Designing a minibinder for ferredoxin:thioredoxin reductase

A cysteine, tucked just behind a proline in a surface loop, marks the site on ferredoxin:thioredoxin reductase that our 70-residue helical minibinder faces. Every structure and outcome below is computed, and none is measured.

Target sequence: MKKKTPADARRFVEMVASHQGWELNPDKAFLTDIVDGLAANFNRYGYFLCPCRDGSGTREHDKDIICPCDYNVRDQEEYGHCFCGLFLDARFKASGKPVRQIPERRPEELDTPPHE

Starting binder: DVEQFEAAVAAMQAERPNYSPRQKKILDRLVHYIKRYIAYIKKGDPNSLYAYHLKNIVRKLIRRLRKILQ

Predicted structure:
Amino acid sequence: MKKKTPADARRFVEMVASHQGWELNPDKAFLTDIVDGLAANFNRYGYFLCPCRDGSGTREHDKDIICPCDYNVRDQEEYGHCFCGLFLDARFKASGKPVRQIPERRPEELDTPPHE
Amino acid sequence: DVEQFEAAVAAMQAERPNYSPRQKKILDRLVHYIKRYIAYIKKGDPNSLYAYHLKNIVRKLIRRLRKILQ
Repeated sequence: MKKKTPADARRFVEMVASHQGWELNPDKAFLTDIVDGLAANFNRYGYFLCPCRDGSGTREHDKDIICPCDYNVRDQEEYGHCFCGLFLDARFKASGKPVRQIPERRPEELDTPPHE
Repeated sequence: DVEQFEAAVAAMQAERPNYSPRQKKILDRLVHYIKRYIAYIKKGDPNSLYAYHLKNIVRKLIRRLRKILQ
């Protein structure tokens, strides 16, 4: 499996933000840390698993939390940013407010693998 | 936190040969996230949202592994 660097992960999130019309977190140190986590997850799992959630380790079970996660749009609408704080609504970014802990929108049953 | 997590991982890794394949999978995920958490708080911001999320992942995996070891 070919490894991905933090630079590769950075390009990926920039492409996602551009395509979706989302903003990236303006805190450069925070953004670097999240991007490093995405690269580490790609190198472990073979896909850009959300760095702020534990996955099952299979693409099929984890697909709702492969970056960008399925909960992004509704979290941005309700709270101004996604669960990780990586992607921001434009109004939220303009407000200058820091990202905060927000409630988990992922259904609890998906967070626990069915075969323990 | 760091010292406690490192001690817990070391103890669990020492017992790894006695774990079932399911227990090993959970342990390997735990080791992955503990290493990332420790690396992050040594040079990052331990009060950031990311530190919060990594710590929660680690805590969840420890509880899950302890539950299936009983």

That cysteine is the target's Cys52. In the starting design, Tyr50, His53 and Ile57 on the binder's third helix gather around it, while the second helix reaches the target's Asn41, Arg44, Tyr45 and Asp54. Each trial swaps binder residues in the best design so far.

Q: Trial 1 combines Y33D, R36H and H53V. The binder's Tyr33 and Arg36, on helix 2, hydrogen-bond to the target's Tyr45 and Asn41 respectively, and His53 bonds to the backbone of target Phe83. Is this variant an upgrade or a downgrade?

A: A predicted upgrade, and all three swaps carry forward. The new Asp33 forms a salt bridge with target Arg44, and His36 hydrogen-bonds to that same arginine. Val53 keeps its packing but loses the backbone bond. Better pairing with Arg44 may outweigh placing an acid near target Asp54, though no swap is tested alone.

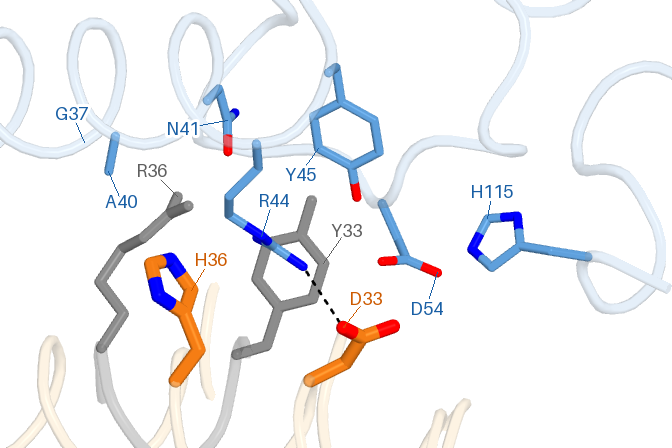
Y33D and R36H near target Asn41, Arg44, Tyr45 and Asp54, with old side chains gray, new ones orange and target residues blue. Each close-up shows one of several predicted models, with close polar atoms joined by dashes; the text follows the consensus of the predictions, so the two can differ.

Q: Trial 2 makes R22M, Y37F, L61G and I68M. Binder Tyr37 hydrogen-bonds to target Asp54, which Leu61 grazes. Arg22 brushes target Glu116, and Ile68 has no regular partner. Is the set positive, negative or null for affinity?

A: Strongly negative, by prediction. The variant finds no reliable docking position. Losing the tyrosine hydroxyl or putting flexible glycine into helix 3 could each contribute.

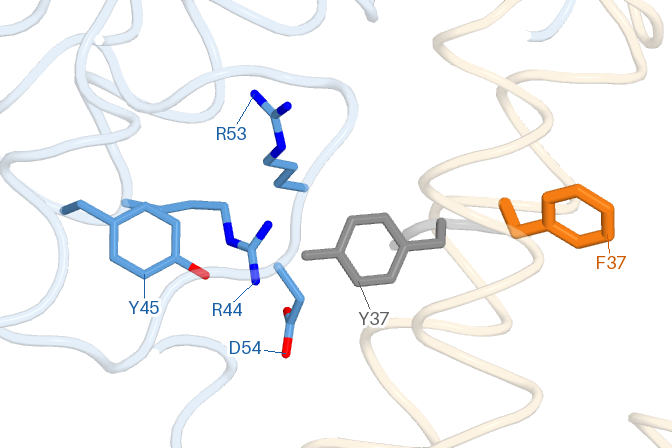
Y37F, laid onto the earlier design's pose, near target Arg44, Tyr45, Arg53 and Asp54.

Q: Trial 3 brings R22N, H36W and K43D to helix 2. The old residues respectively skim the target's Glu116, hydrogen-bond to its Arg44 and form a salt bridge with its Asp36. Do these swaps undermine what the best design so far does well?

A: Yes, severely, in the model. Trp36 lies against target Ala40 and Arg44 without the hydrogen bond, Asn22 and Asp43 find no lasting partner, and the binder shifts. Reversing a charge that faced an acid is one plausible cost.

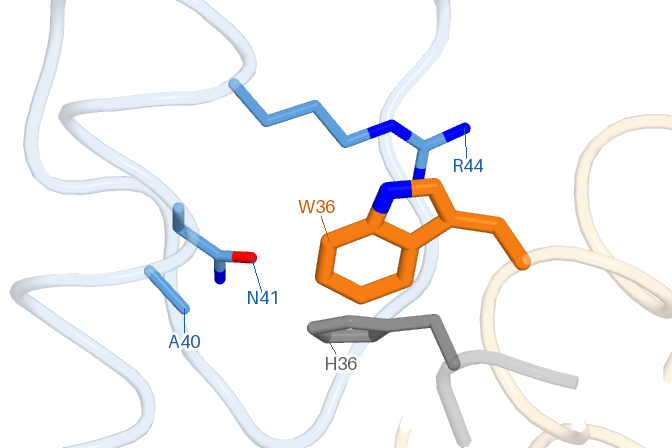
H36W beside target Ala40, Asn41 and Arg44.

Q: Trial 4 tries R22H, D45M and L61P. The binder's Arg22, loop residue Asp45 and Leu61 only graze the target's Glu116, Asp33 and Asp54, respectively. Upgrade or downgrade?

A: A large predicted downgrade, with no convincing bound arrangement. Proline may disrupt helix 3, but its effect cannot be separated from the others.

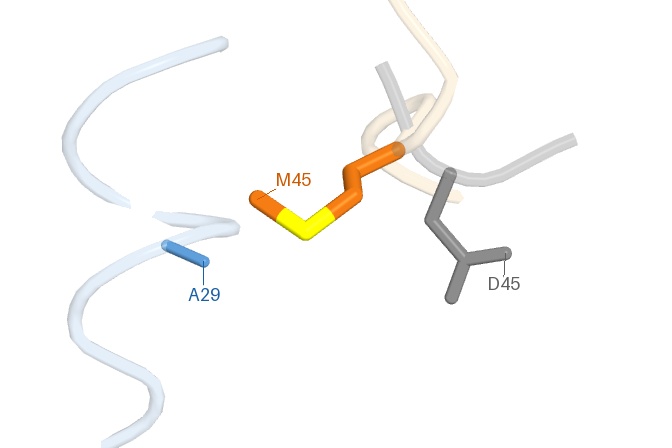
D45M, laid onto the earlier design's pose, with target Ala29.

Q: Trial 5 combines I26H, Y37E, Y50I and Y52S. Binder Tyr50 nestles among target Phe30, Asp33, Ile34, Pro51 and Cys52. Ile26 brushes the target's Glu116, Tyr37 bonds to its Asp54, and Tyr52 leans on its Gln101. Positive, negative or null?

A: Strongly negative for computed affinity, and the binder's placement becomes uncertain. Removing three aromatic rings probably costs packing, and Glu37 could repel target Asp54.

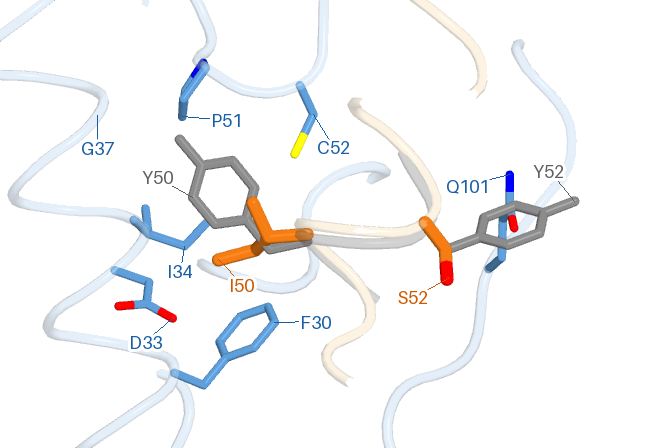
Y50I and Y52S with target Phe30, Ile34, Pro51, Cys52 and Gln101.

Q: Trial 6 makes D33K, H36F, Y37R and V53N. Binder Asp33 and His36 hold target Arg44, Tyr37 bonds to target Asp54, and Val53 touches target Cys52 and Phe83. Does this undermine the interface?

A: No, it is predicted to keep pace, and the best design so far stays. Lys33 and Arg37 form salt bridges with target Asp54, and Asn53 bonds to the backbone of target Phe83. These gains may offset Phe36 making only faint contact with target Arg44.

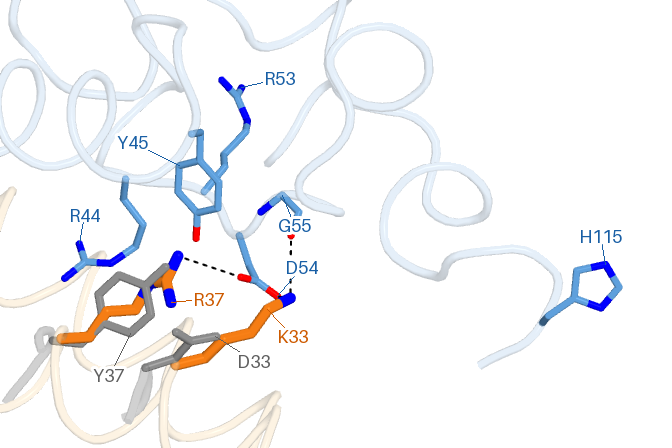
Y37R and D33K near target Arg44, Asp54 and Gly55.

Q: Trial 7 tries R29T, G44N, L49F and R64N. Binder Leu49 fits against target Phe30, Val99, Arg100 and Gln101, and Arg29 rests on target His115. Gly44 and Arg64 make only glancing contacts. Upgrade or downgrade?

A: A steep downgrade in the model. The binder shifts, Phe49 misses target Val99, Thr29 and Asn44 hold nothing steadily, and Asn64 remains peripheral. The ring may fit leucine's niche poorly, though any of the swaps could contribute.

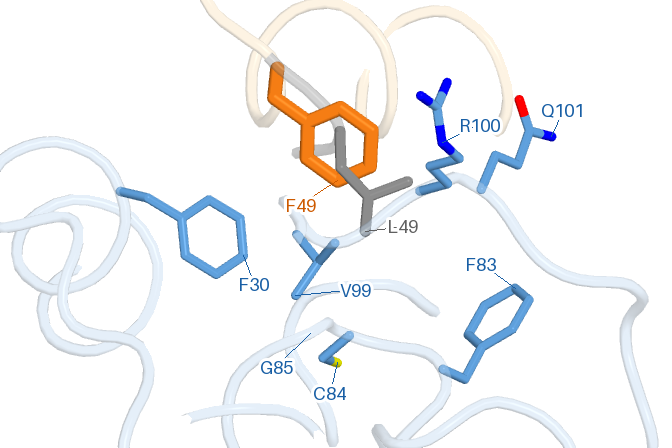
L49F among target Phe30, Val99, Arg100 and Gln101.

Q: Trial 8 is S48Y alone, at a binder loop serine that rests on target Phe30. Positive, negative or null?

A: Strongly negative, the prediction says. Tyr48 makes no lasting contact, and binder Ile57 comes off target Asp54. The loop may have trouble accommodating so large a side chain.

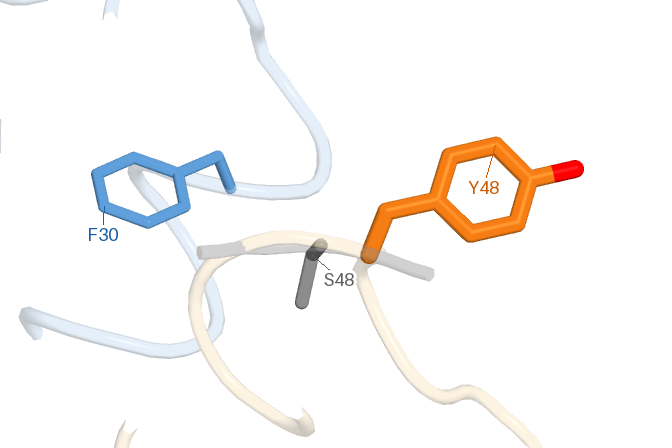
S48Y beside target Phe30.

Q: Trial 9 makes D45Y in the same loop, where the aspartate just brushes target Asp33. Does it undermine the design?

A: Yes, predicted binding suffers greatly. The binder's new Tyr45 finds no stable partner, while its Arg29, His36 and Ser48 lose packing against the target. Perhaps the aspartate helps shape the loop, since its own light contact explains little.

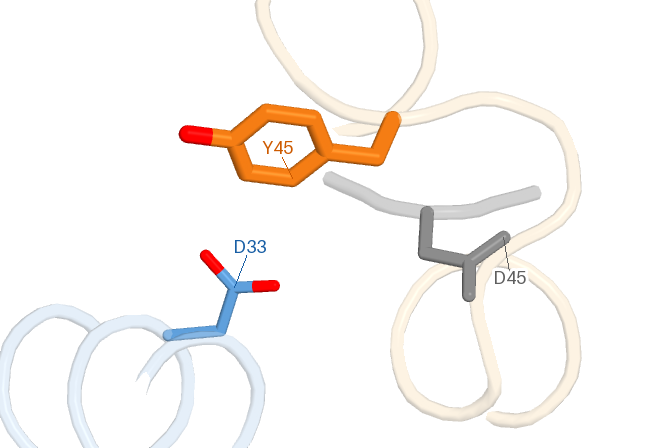
D45Y beside target Asp33.

Q: Trial 10 combines H36F, Y37W and Y52W. The old rings hydrogen-bond to the target's Arg44, hydrogen-bond to its Asp54 and lean on its Gln101, respectively. Upgrade or downgrade?

A: A large computed downgrade. Each new ring keeps its partner, but Phe36 cannot hydrogen-bond and Trp37 keeps its bond without the packing. Binder Lys43 also loses its salt bridge. Larger rings may simply fit less well here.

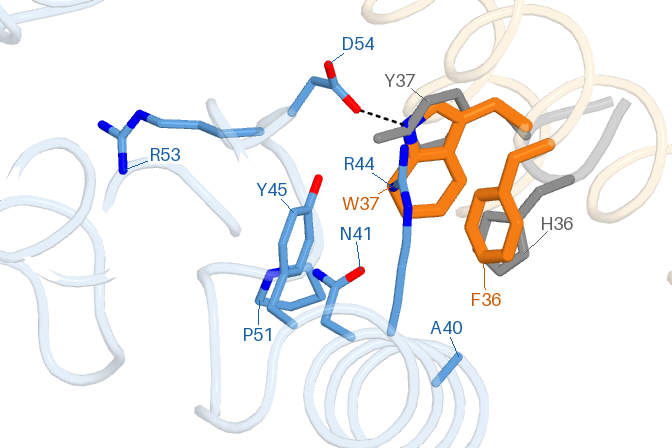
Y37W and H36F near target Arg44 and Asp54.

Q: Trial 11 tries Y40K, K43N and L54Q. Binder Tyr40 covers target Asp36 and Gly37, Lys43 pairs with that aspartate, and Leu54 grazes target Pro51. Positive, negative or null?

A: Strongly negative for expected affinity. Lys40 bonds to target Asn41 and Gln54 to the backbone of target Pro51, but Asn43 gives up the salt bridge and binder Ile57 leaves target Cys52. The new hydrogen bonds apparently do not repay those losses.

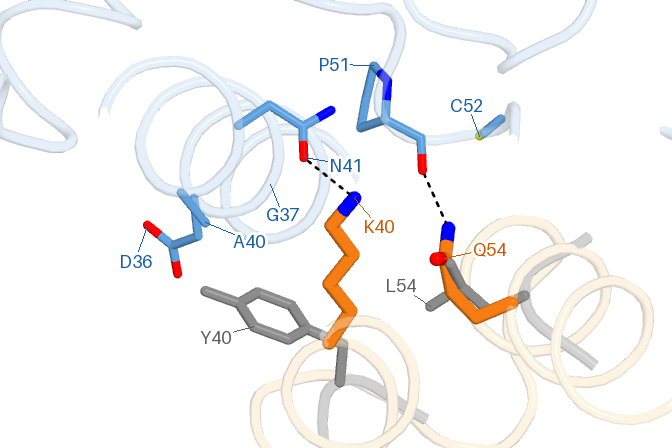
Y40K and L54Q with target Asp36, Asn41, Pro51 and Cys52.

Q: Trial 12 makes E6K, D33K, H36Y and Y52E. Binder Glu6, on helix 1, has no regular target contact. Asp33 and His36 hold target Arg44, and Tyr52 rests on target Gln101. Does this undermine the design?

A: Yes, heavily, by prediction. Lys6 stays unengaged, Lys33 pairs with target Asp54, Tyr36 touches target Arg44 without bonding, and Glu52 hardly reaches target Gln101. Since D33K is tolerated in trial 6, suspicion leans toward the other swaps or their combination.

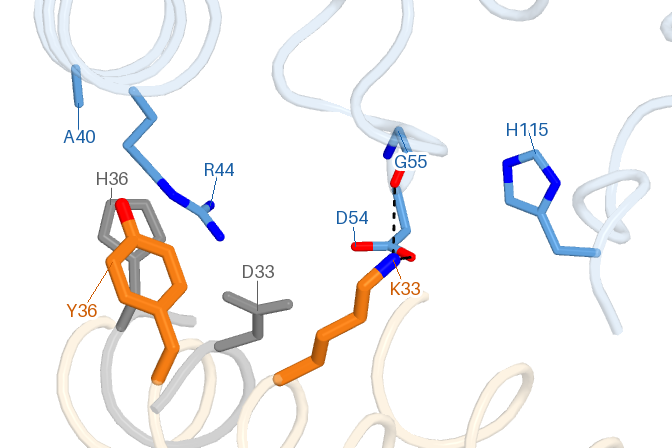
D33K and H36Y near target Arg44, Asp54 and Gly55.

Q: Trial 13 is L61M, at a helix 3 leucine that only skims target Asp54. Upgrade or downgrade?

A: A large predicted downgrade, with no dependable binding position. The contacts do not explain it. Variants containing glycine or proline here fare similarly, so leucine may support the binder's own fold.

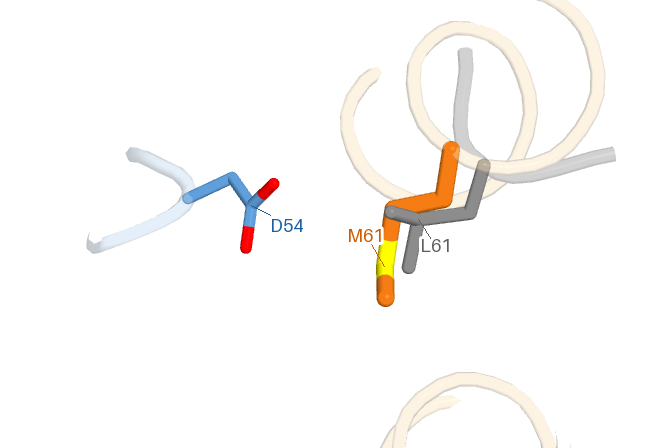
L61M beside target Asp54.

Q: Trial 14 makes S48V, replacing the loop serine that touches target Phe30. Positive, negative or null?

A: Null for predicted affinity, most likely, and the swap is not kept. Val48 loses that contact just as Tyr48 does, suggesting that tyrosine's bulk, more than the missing contact, is the trouble in trial 8.

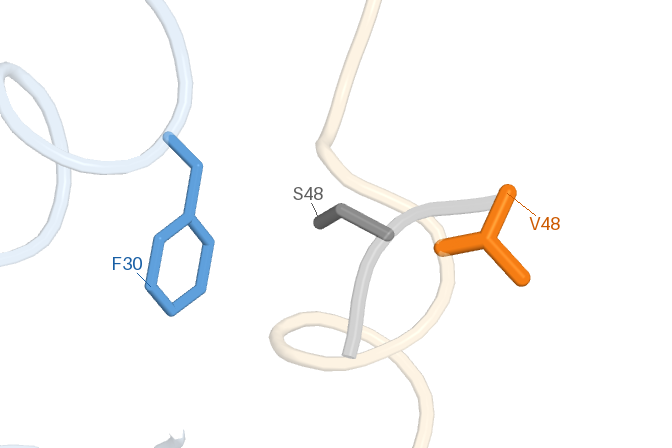
S48V beside target Phe30.

Q: Trial 15 is V53H, restoring the starting residue where valine sits against target Cys52 and Phe83. Does it undermine the best design so far?

A: No, it builds on it in the model, and carries forward. His53 keeps both contacts and adds a hydrogen bond to the backbone of target Phe83, the likely source of the gain. Asn53 makes that bond in trial 6, where other swaps may mask a benefit. Trial 1 probably improves despite H53V.

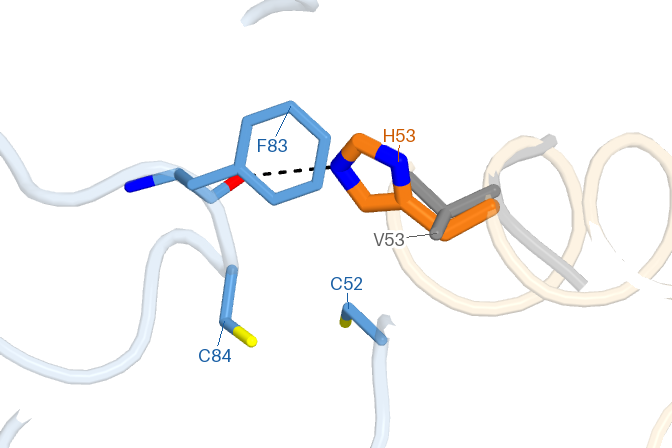
V53H with target Cys52, Phe83 and Cys84.

Q: Trial 16 combines E3A, H36R, Y40V and G44L. Binder Glu3 has no steady partner. His36 bonds to the target's Arg44, Tyr40 rests on its Asp36, and loop residue Gly44 grazes its Asp33. Upgrade or downgrade?

A: A predicted upgrade, and all four swaps are kept. Leu44 now presses against target Asp33, while Ala3 and Val40 make no lasting contact. Arg36 lies against target Arg44 despite their like charges. The added loop packing may help, but no single swap can take the credit.

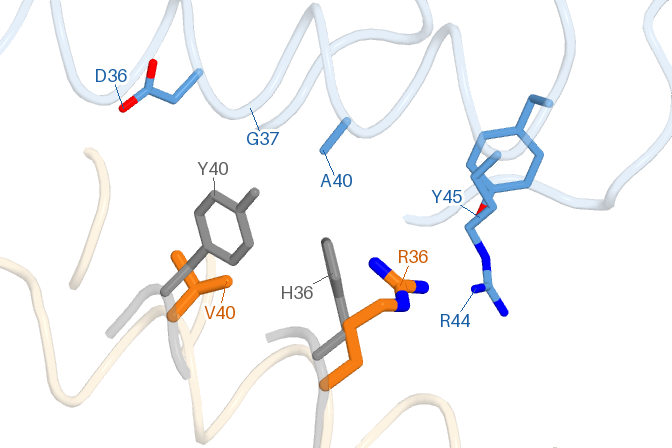
H36R and Y40V near target Asp36, Gly37 and Arg44.

Q: Trial 17 makes K60H, at a helix 3 lysine that forms a salt bridge with target Asp111. Positive, negative or null?

A: Most likely null, by prediction, so lysine stays. His60 has no lasting contact with the target. The bridge seems to add little, as is common for charge pairs exposed to water.

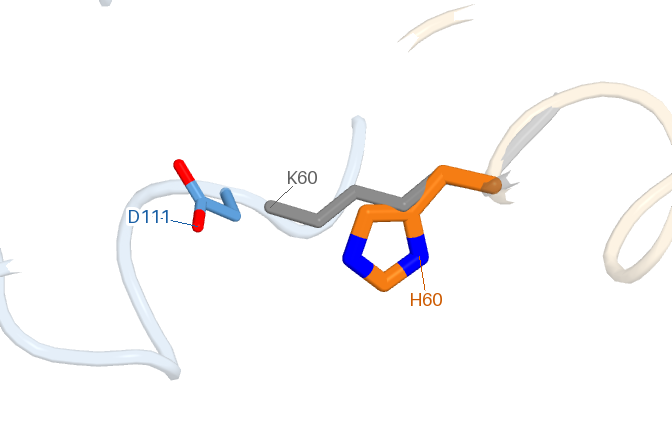
K60H beside target Asp111.

The best design overall comes from trial 16. It differs from the start by E3A, Y33D, Y40V and G44L, ranks far above it in the predictions, and has a confidently modelled interface.

Final binder: DVAQFEAAVAAMQAERPNYSPRQKKILDRLVHDIKRYIAVIKKLDPNSLYAYHLKNIVRKLIRRLRKILQ

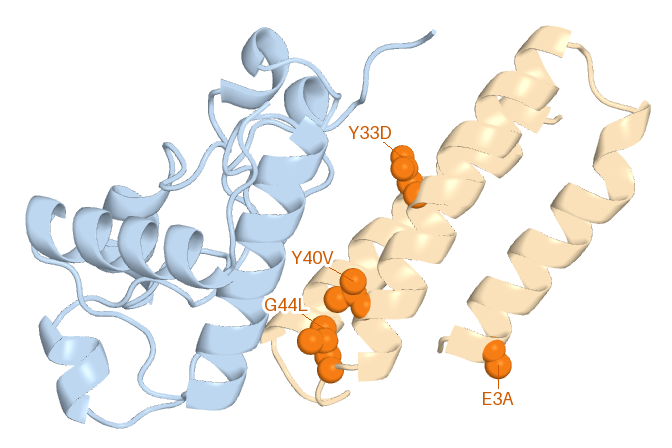
The whole final complex, with the target pale blue, the binder pale orange and side chains that differ from the start as orange spheres.

What does this target want? The predictions favor a helix that covers its Cys52 and the neighboring surface with nonpolar and aromatic side chains. On the binder, that means Leu49 against target Phe30 and Val99, Tyr50 and Ile57 around the cysteine, and Tyr52 on target Gln101. The clearest single gain comes from histidine at binder position 53, which both packs and bonds to the backbone of target Phe83.

On helix 2 and the following loop, the favored design has Tyr37 hydrogen-bonding to target Asp54, along with binder Asp33, Arg36, Val40 and Leu44, although these are only tested in groups. Charge pairing alone is a weak guide, since that design tolerates like charges near target Arg44 and Asp54, and the salt bridge from binder Lys60 appears dispensable. The predictions also favor keeping the binder's Asp45 and Leu61, however little they touch the target, and they argue against a bulky ring at position 48 or stripping several interface tyrosines at once.